# Reading a Binder Interface, One Swap at a Time

The target is a four helix bundle protein from Candidatus Cloacimonadota, and the sequence shown may be one domain of it. The binder is an 84-residue, three-helix minibinder. Every structure and every verdict on binding here is computed; none is measured.

Target sequence: MMHTDLEVYKASMLLVKHVYELAKDFPHDELWGLTSQMKRAATSIPTNIAEGAGRKSKKELLYFLNVSLGSLSELQTQLDIAVMLDFVKDKQKLEATVNISQSVKRQLLSLIKANDKPDSTV

Starting binder, the first baseline: MDVLERRLNLLRRFADEIKKKFGNTKIERRIREMAKRFEEQYERIDSPREREKFDRHVKDREESNRSLFKFIQRVADRRARRRR

The modelled site is mixed. One end of the target surface is greasy, with I81, M84, L85 and F87, and the binder meets it with F14, F22, I27, F71 and V75. The middle is more polar: S73, E74, Q76, T77 and D80 face binder helix 2, where K26 and R30 pair with the negative charge of D80. Toward the other end, target Y63, N66 and V67 meet binder F54, Q41 and H57, while target K59 and R55 add positive charge.

Each variant below is compared with the baseline of the moment. Try to answer each question before reading on.

## 1. M34→I

Is the M34→I variant, with its swap in the middle of binder helix 2, worse at binding than the baseline?

Result: No, the two are predicted to be comparable, and the baseline stays. M34 rests against target S73 and E74, and I34 does the same. Elsewhere, binder R44 loses its salt bridge with target D116, at no clear predicted cost.

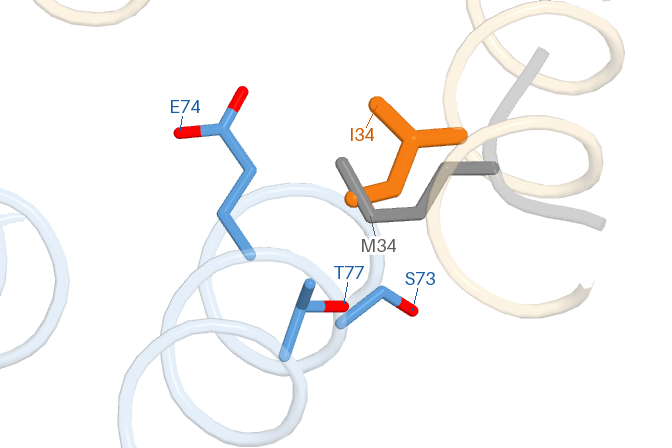
Close-up of M34→I with target S73, E74 and T77; the old side chain is gray, the new one orange and the target blue. The close-ups each come from a single predicted structure, whose polar contacts are dashed; a bond that most other predictions lack is treated as absent in the text.

## 2. F22→Y

Does F22→Y, near the end of binder helix 1, confer improved recognition of the target?

Result: No, recognition is predicted to worsen, and the baseline stays. F22 lies against target M84 and L85; Y22 keeps only M84. A likely reason is that tyrosine's hydroxyl is a poor match for this greasy patch. New contacts from binder R30 and I72 don't make up the difference.

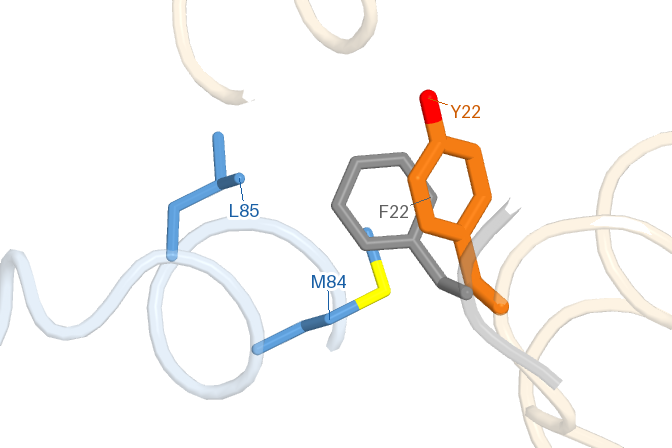
Close-up of F22→Y with target M84 and L85.

## 3. F22→Y and I27→V

How does the variant pairing F22→Y with I27→V, at the start of helix 2, fare against the target?

Result: Much worse, by prediction, so the baseline stays. I27 normally touches target D80, I81 and M84, beside F22's patch. In this variant the model can't place either new side chain with confidence. Valine is smaller than isoleucine and probably fills the site less well, but the pair doesn't show how much each swap costs.

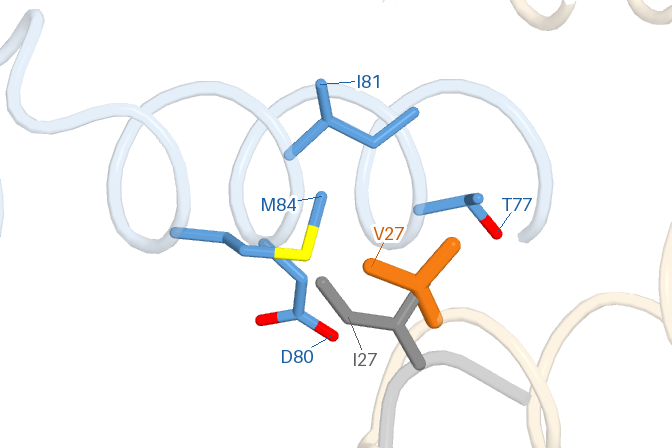
Close-up of I27→V with target T77, D80, I81 and M84.

## 4. I27→W

What is the best estimate for I27→W alone: does it strengthen, weaken or preserve binding?

Result: It weakens binding, by this computed estimate, and the baseline stays. W27 keeps I81 and gains T77 on the target, but gives up D80 and M84. Around it, binder K26 loses its salt bridge with D80 and N24 its contact with M84. Tryptophan is probably too bulky here.

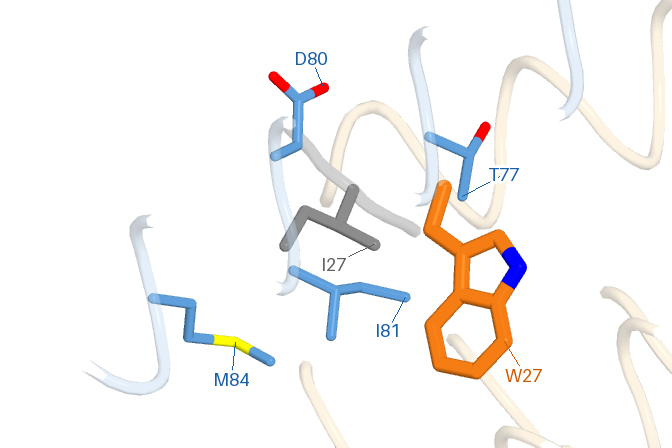
Close-up of I27→W with target T77, D80, I81 and M84.

## 5. K53→N and L68→I

Is the variant with K53→N and L68→I, both on binder helix 3, worse at binding than the baseline?

Result: No, it is predicted to be better, and both swaps join the baseline. K53 sits near target R55, positive beside positive. N53 instead lies against target Y63 and makes a backbone H-bond to it. I68 keeps L68's neighbors, target L34 and Q37. Relief from like charge may help, though the two swaps are never separated.

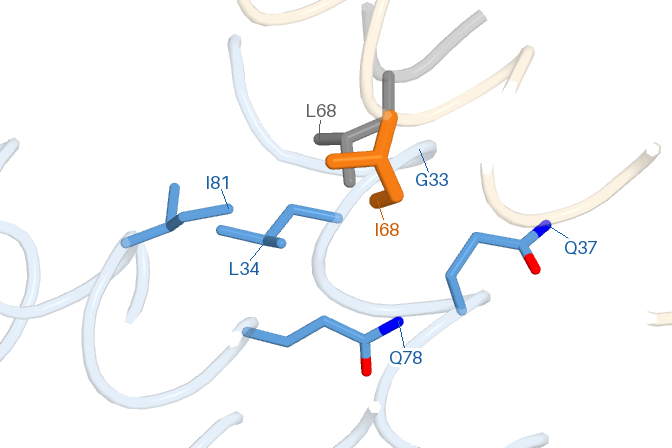
Close-up of L68→I with target G33, L34, Q37, Q78 and I81.

## 6. R30→A and F54→Y

Do R30→A, on helix 2, and F54→Y, on helix 3, together confer improved recognition?

Result: No, recognition is predicted to worsen, and the baseline stays. R30 has a salt bridge with target D80, an H-bond to Q76 and contact with T77; A30 only grazes T77. Y54 keeps the backbone H-bond to target Y63 but loses the side-chain contact. Alanine has no charge to offer D80, a probable part of the loss.

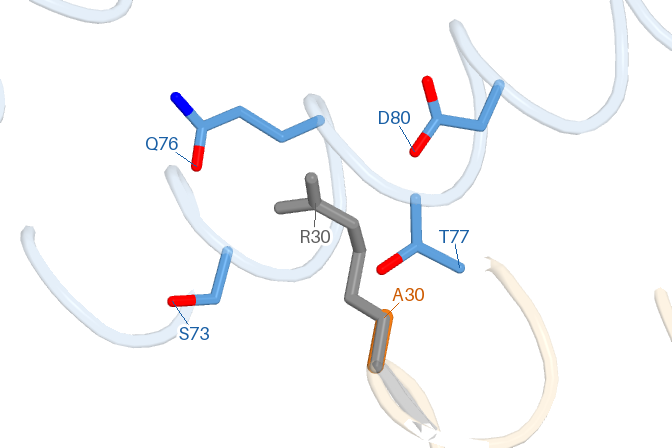
Close-up of R30→A with target S73, Q76, T77 and D80.

## 7. M34→I and F71→L

How does the variant with M34→I and F71→L, the latter late in helix 3, fare against the baseline?

Result: About equally, by prediction, so the baseline stays. I34 keeps target S73, E74 and T77. L71 keeps E30, L85 and F87 but loses L31. Binder Q41 picks up contacts with target Y63 and V67, while F54 moves off Y63. Leucine is still greasy, which probably suits L85 and F87 well enough.

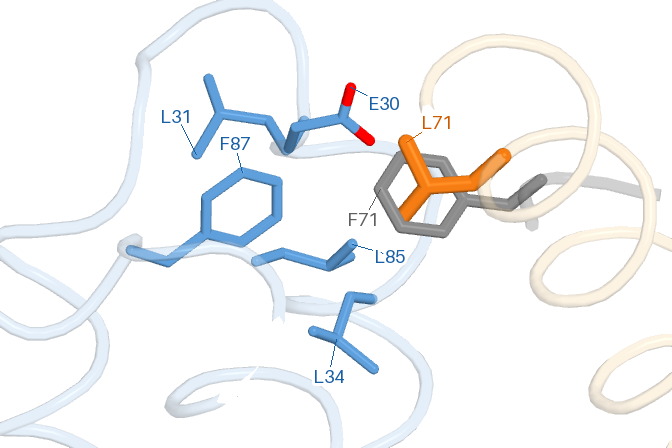
Close-up of F71→L with target E30, L31, L34, L85 and F87.

## 8. M34→A and F38→R

What is the best estimate for M34→A with F38→R, one helical turn apart on helix 2: stronger, weaker or preserved binding?

Result: Much weaker, by this computed estimate, and the baseline stays. A34 only grazes target S73, having lost E74 and T77. F38 has no steady target contact, whereas R38 forms a salt bridge with E74, just as binder R7 loses its own. Alanine is probably too small to cover this spot, but the pair leaves the blame shared.

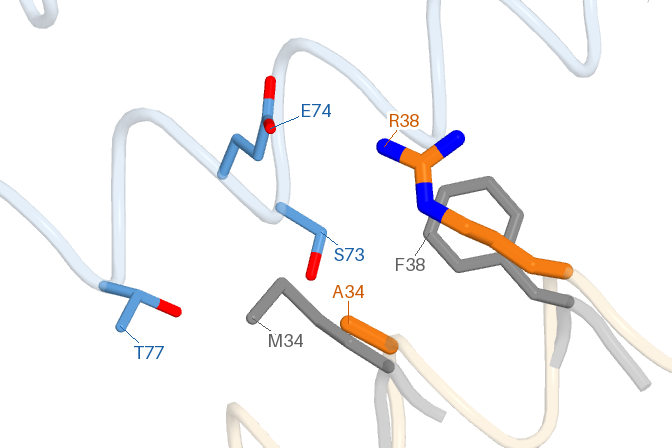
Close-up of M34→A and F38→R with target S73, E74 and T77.

## 9. Q41→L and F71→L

Is the variant with Q41→L, on helix 2, and F71→L worse at binding than the baseline?

Result: No, they are predicted to be comparable, and the baseline stays. Q41 touches target N66; L41 adds Y63 and V67. L71 trades target L31 for L34 and keeps E30, L85 and F87. Against those gains, binder I31, F54 and I68 each lose a contact, and E50 comes close to target E60, negative beside negative.

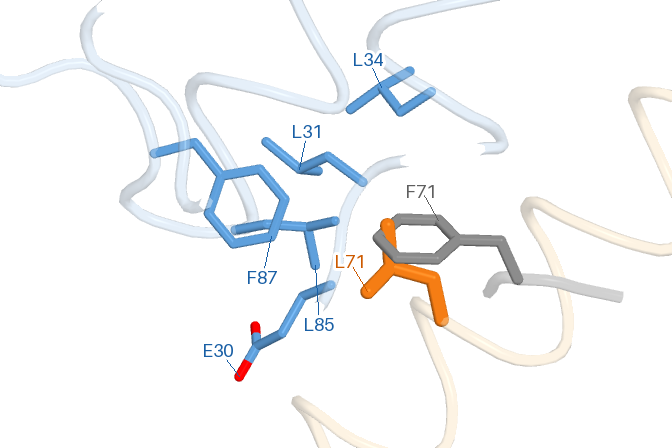
Close-up of F71→L with target E30, L31, L34, L85 and F87.

## 10. E50→Q and N65→V

Do E50→Q and N65→V, both on helix 3, confer improved recognition of the target?

Result: No, recognition is predicted to worsen, and the baseline stays. E50 pairs with target K59 through a salt bridge. Q50 loses K59 and leans on Y63 instead. N65 grazes target E74, and V65 has no steady contact. Glutamine gives up the charge yet stays polar against Y63, a plausible part of the cost.

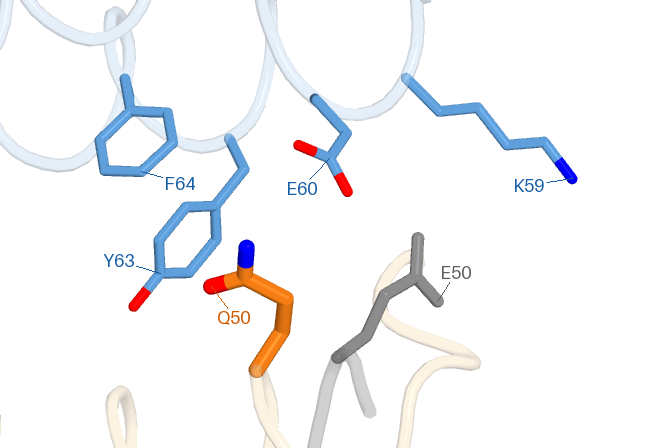
Close-up of E50→Q with target K59, E60, Y63 and F64.

## 11. M34→L

How does the M34→L variant fare against the target, compared with the baseline?

Result: Much worse, by prediction, so the baseline stays. Yet L34 touches the same target residues as M34: S73, E74 and T77. The only losses are small and elsewhere, where binder R30 leaves Q76 and R61 no longer rests on E74. These contacts don't explain so large a drop.

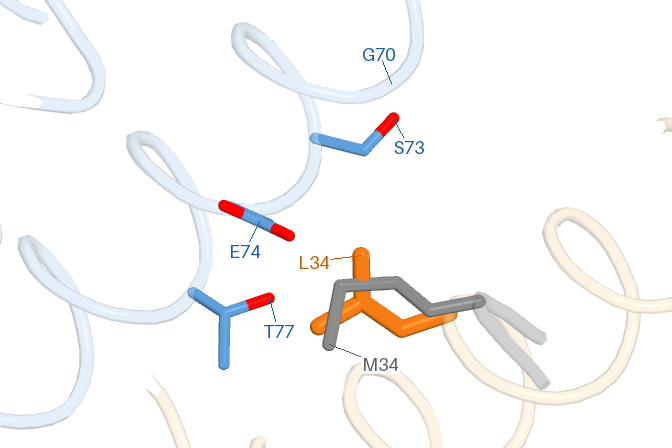
Close-up of M34→L with target G70, S73, E74 and T77.

## 12. R49→K and F71→L

What is the best estimate for R49→K, early in helix 3, with F71→L: stronger, weaker or preserved binding?

Result: Weaker, by this computed estimate, and the baseline stays. R49 sits near target R55, like charge by like charge, and K49 has no steady contact. L71 keeps L85 and gains L34, but loses E30, L31 and F87. F71→L holds level in two other pairs, so R49→K is under suspicion, though never tested alone.

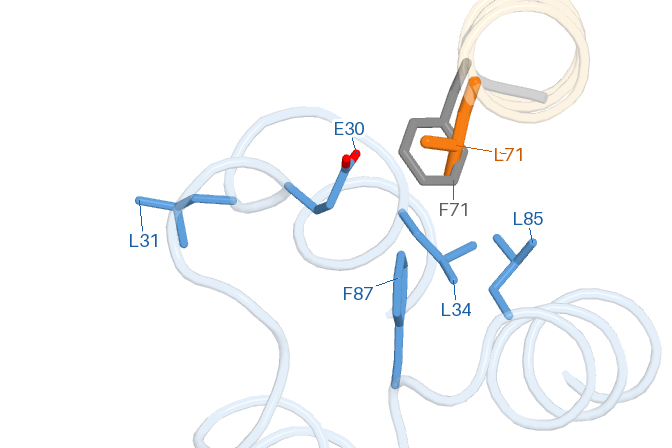
Close-up of F71→L with target E30, L31, L34, L85 and F87.

## 13. F38→T

Is the F38→T variant, on helix 2, worse at binding than the baseline?

Result: No, it is predicted to be far better, and T38 joins the baseline. Neither F38 nor T38 has a steady target contact. Nearby, binder N65 gains an H-bond to target E74, while R61 loses its salt bridge there and I31 and M34 each lose a contact. The contacts don't account for the size of this gain.

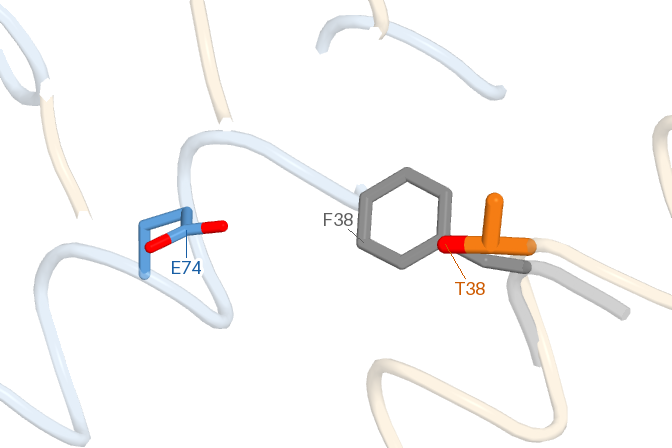
Close-up of F38→T with target E74.

## 14. I72→N and R78→W

Do I72→N and R78→W, both late in helix 3, confer improved recognition?

Result: No, recognition is predicted to worsen greatly, and the baseline stays. I72 grazes target I81, M84 and L85, and R78 grazes L31. The model places neither new side chain with confidence. Polar asparagine is probably a poor match for that greasy trio, but R78→W may share the blame.

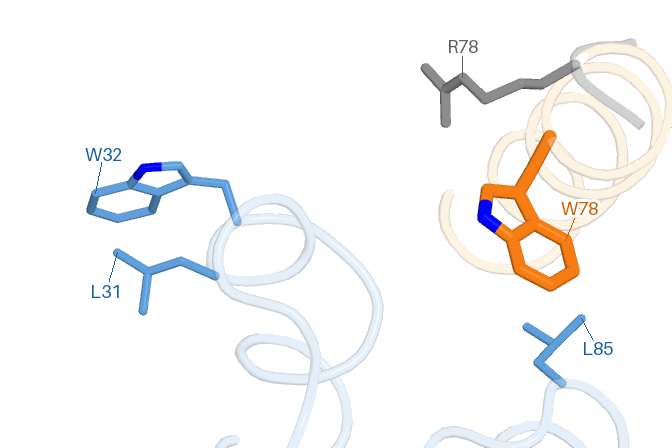
Close-up of R78→W with target L31, W32 and L85.

## 15. F71→H and R79→K

How does the variant with F71→H and R79→K, also on helix 3, fare against the baseline?

Result: Much worse, by prediction, so the baseline stays. F71 lies against target L31, W32, L85 and F87. H71 loses all four and turns to E30, with an H-bond. K79, like R79, only grazes the target. Histidine is more polar than phenylalanine, which probably suits this greasy pocket less.

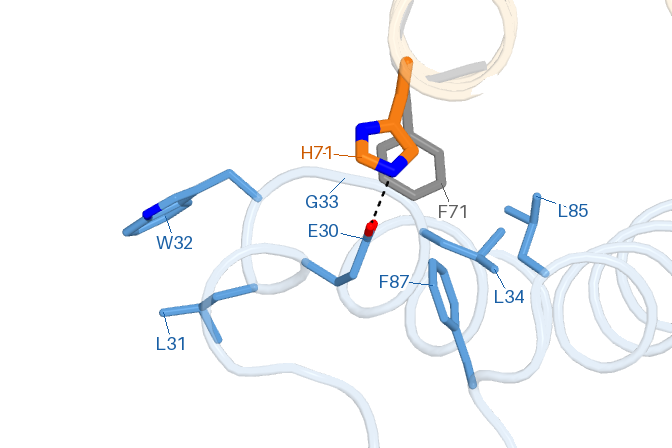
Close-up of F71→H with target E30, L31, W32, G33, L34, L85 and F87.

## 16. I31→L and E50→L

What is the best estimate for I31→L, on helix 2, with E50→L, on helix 3: stronger, weaker or preserved binding?

Result: Stronger, by this computed estimate, and both swaps join the baseline. I31 grazes target T77, and L31 sits firmly against it. E50 gives up its salt bridge with K59; L50 meets E60 and Y63 and makes a backbone H-bond to Y63. Binder I45 also reaches Y63. Greasy leucine probably suits that aromatic ring, though the two swaps are untested apart.

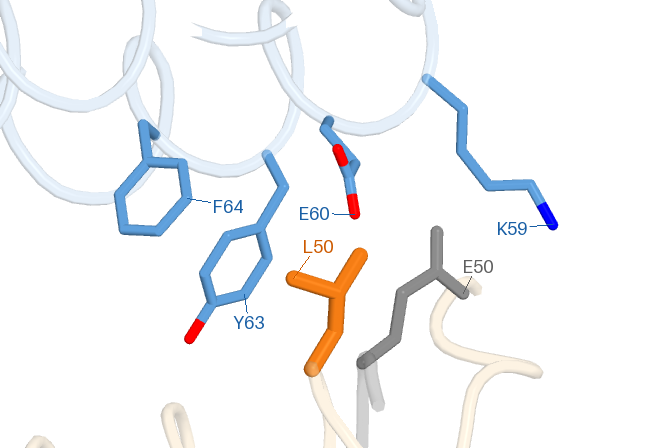
Close-up of E50→L with target K59, E60, Y63 and F64.

## 17. I72→L

Is the I72→L variant worse at binding than the baseline?

Result: No, they are predicted to be comparable, and the baseline stays. I72 rests on target L85; L72 keeps that and adds I81. Binder N53 loses its contact with target F64. Both side chains are greasy and alike in size, which probably explains the tie.

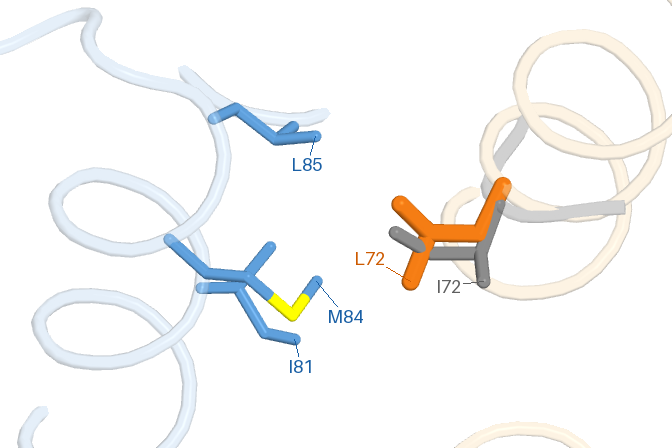
Close-up of I72→L with target I81, M84 and L85.

## The final design

The overall best is the baseline left standing after I72→L. It carries K53→N, L68→I, F38→T, I31→L and E50→L, and is predicted to bind far better than the starting design.

Final binder: MDVLERRLNLLRRFADEIKKKFGNTKIERRLREMAKRTEEQYERIDSPRLRENFDRHVKDREESNRSIFKFIQRVADRRARRRR

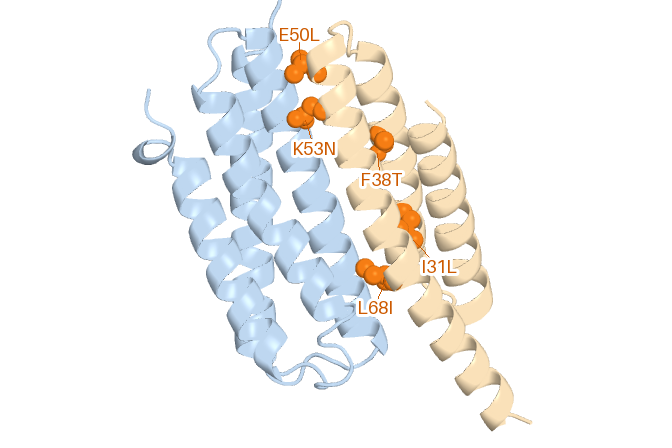
The whole final complex, with the target pale blue, the binder pale orange and the side chains that differ from the start as orange spheres.

## What this target wants from a binder

At the greasy end, the predictions favor nonpolar side chains of the right size. F22 belongs against target M84, and adding a hydroxyl costs binding. I27 fits beside D80, I81 and M84; tryptophan does worse, and valine does badly in a pair. Position 71 tolerates leucine in two pairs of three, but histidine comes with a large loss. Position 72 accepts isoleucine or leucine.

In the middle, keep positive charge facing D80: K26 and R30 both pair with it in the final model. Position 34, near E74, is touchy. Methionine and isoleucine hold level, leucine does far worse for no visible reason, and alanine fails in a pair.

Around target Y63, the predictions favor L50, N53 and F54. Avoid a lone polar stand-in such as glutamine at 50, and be wary of positive charge at 53, near R55. These lessons come from paired swaps, so hold them loosely.

Finally, look beyond the contacts. Threonine at 38 brings a large predicted gain without touching the target, while arginine there, paired with M34→A, accompanies a large loss.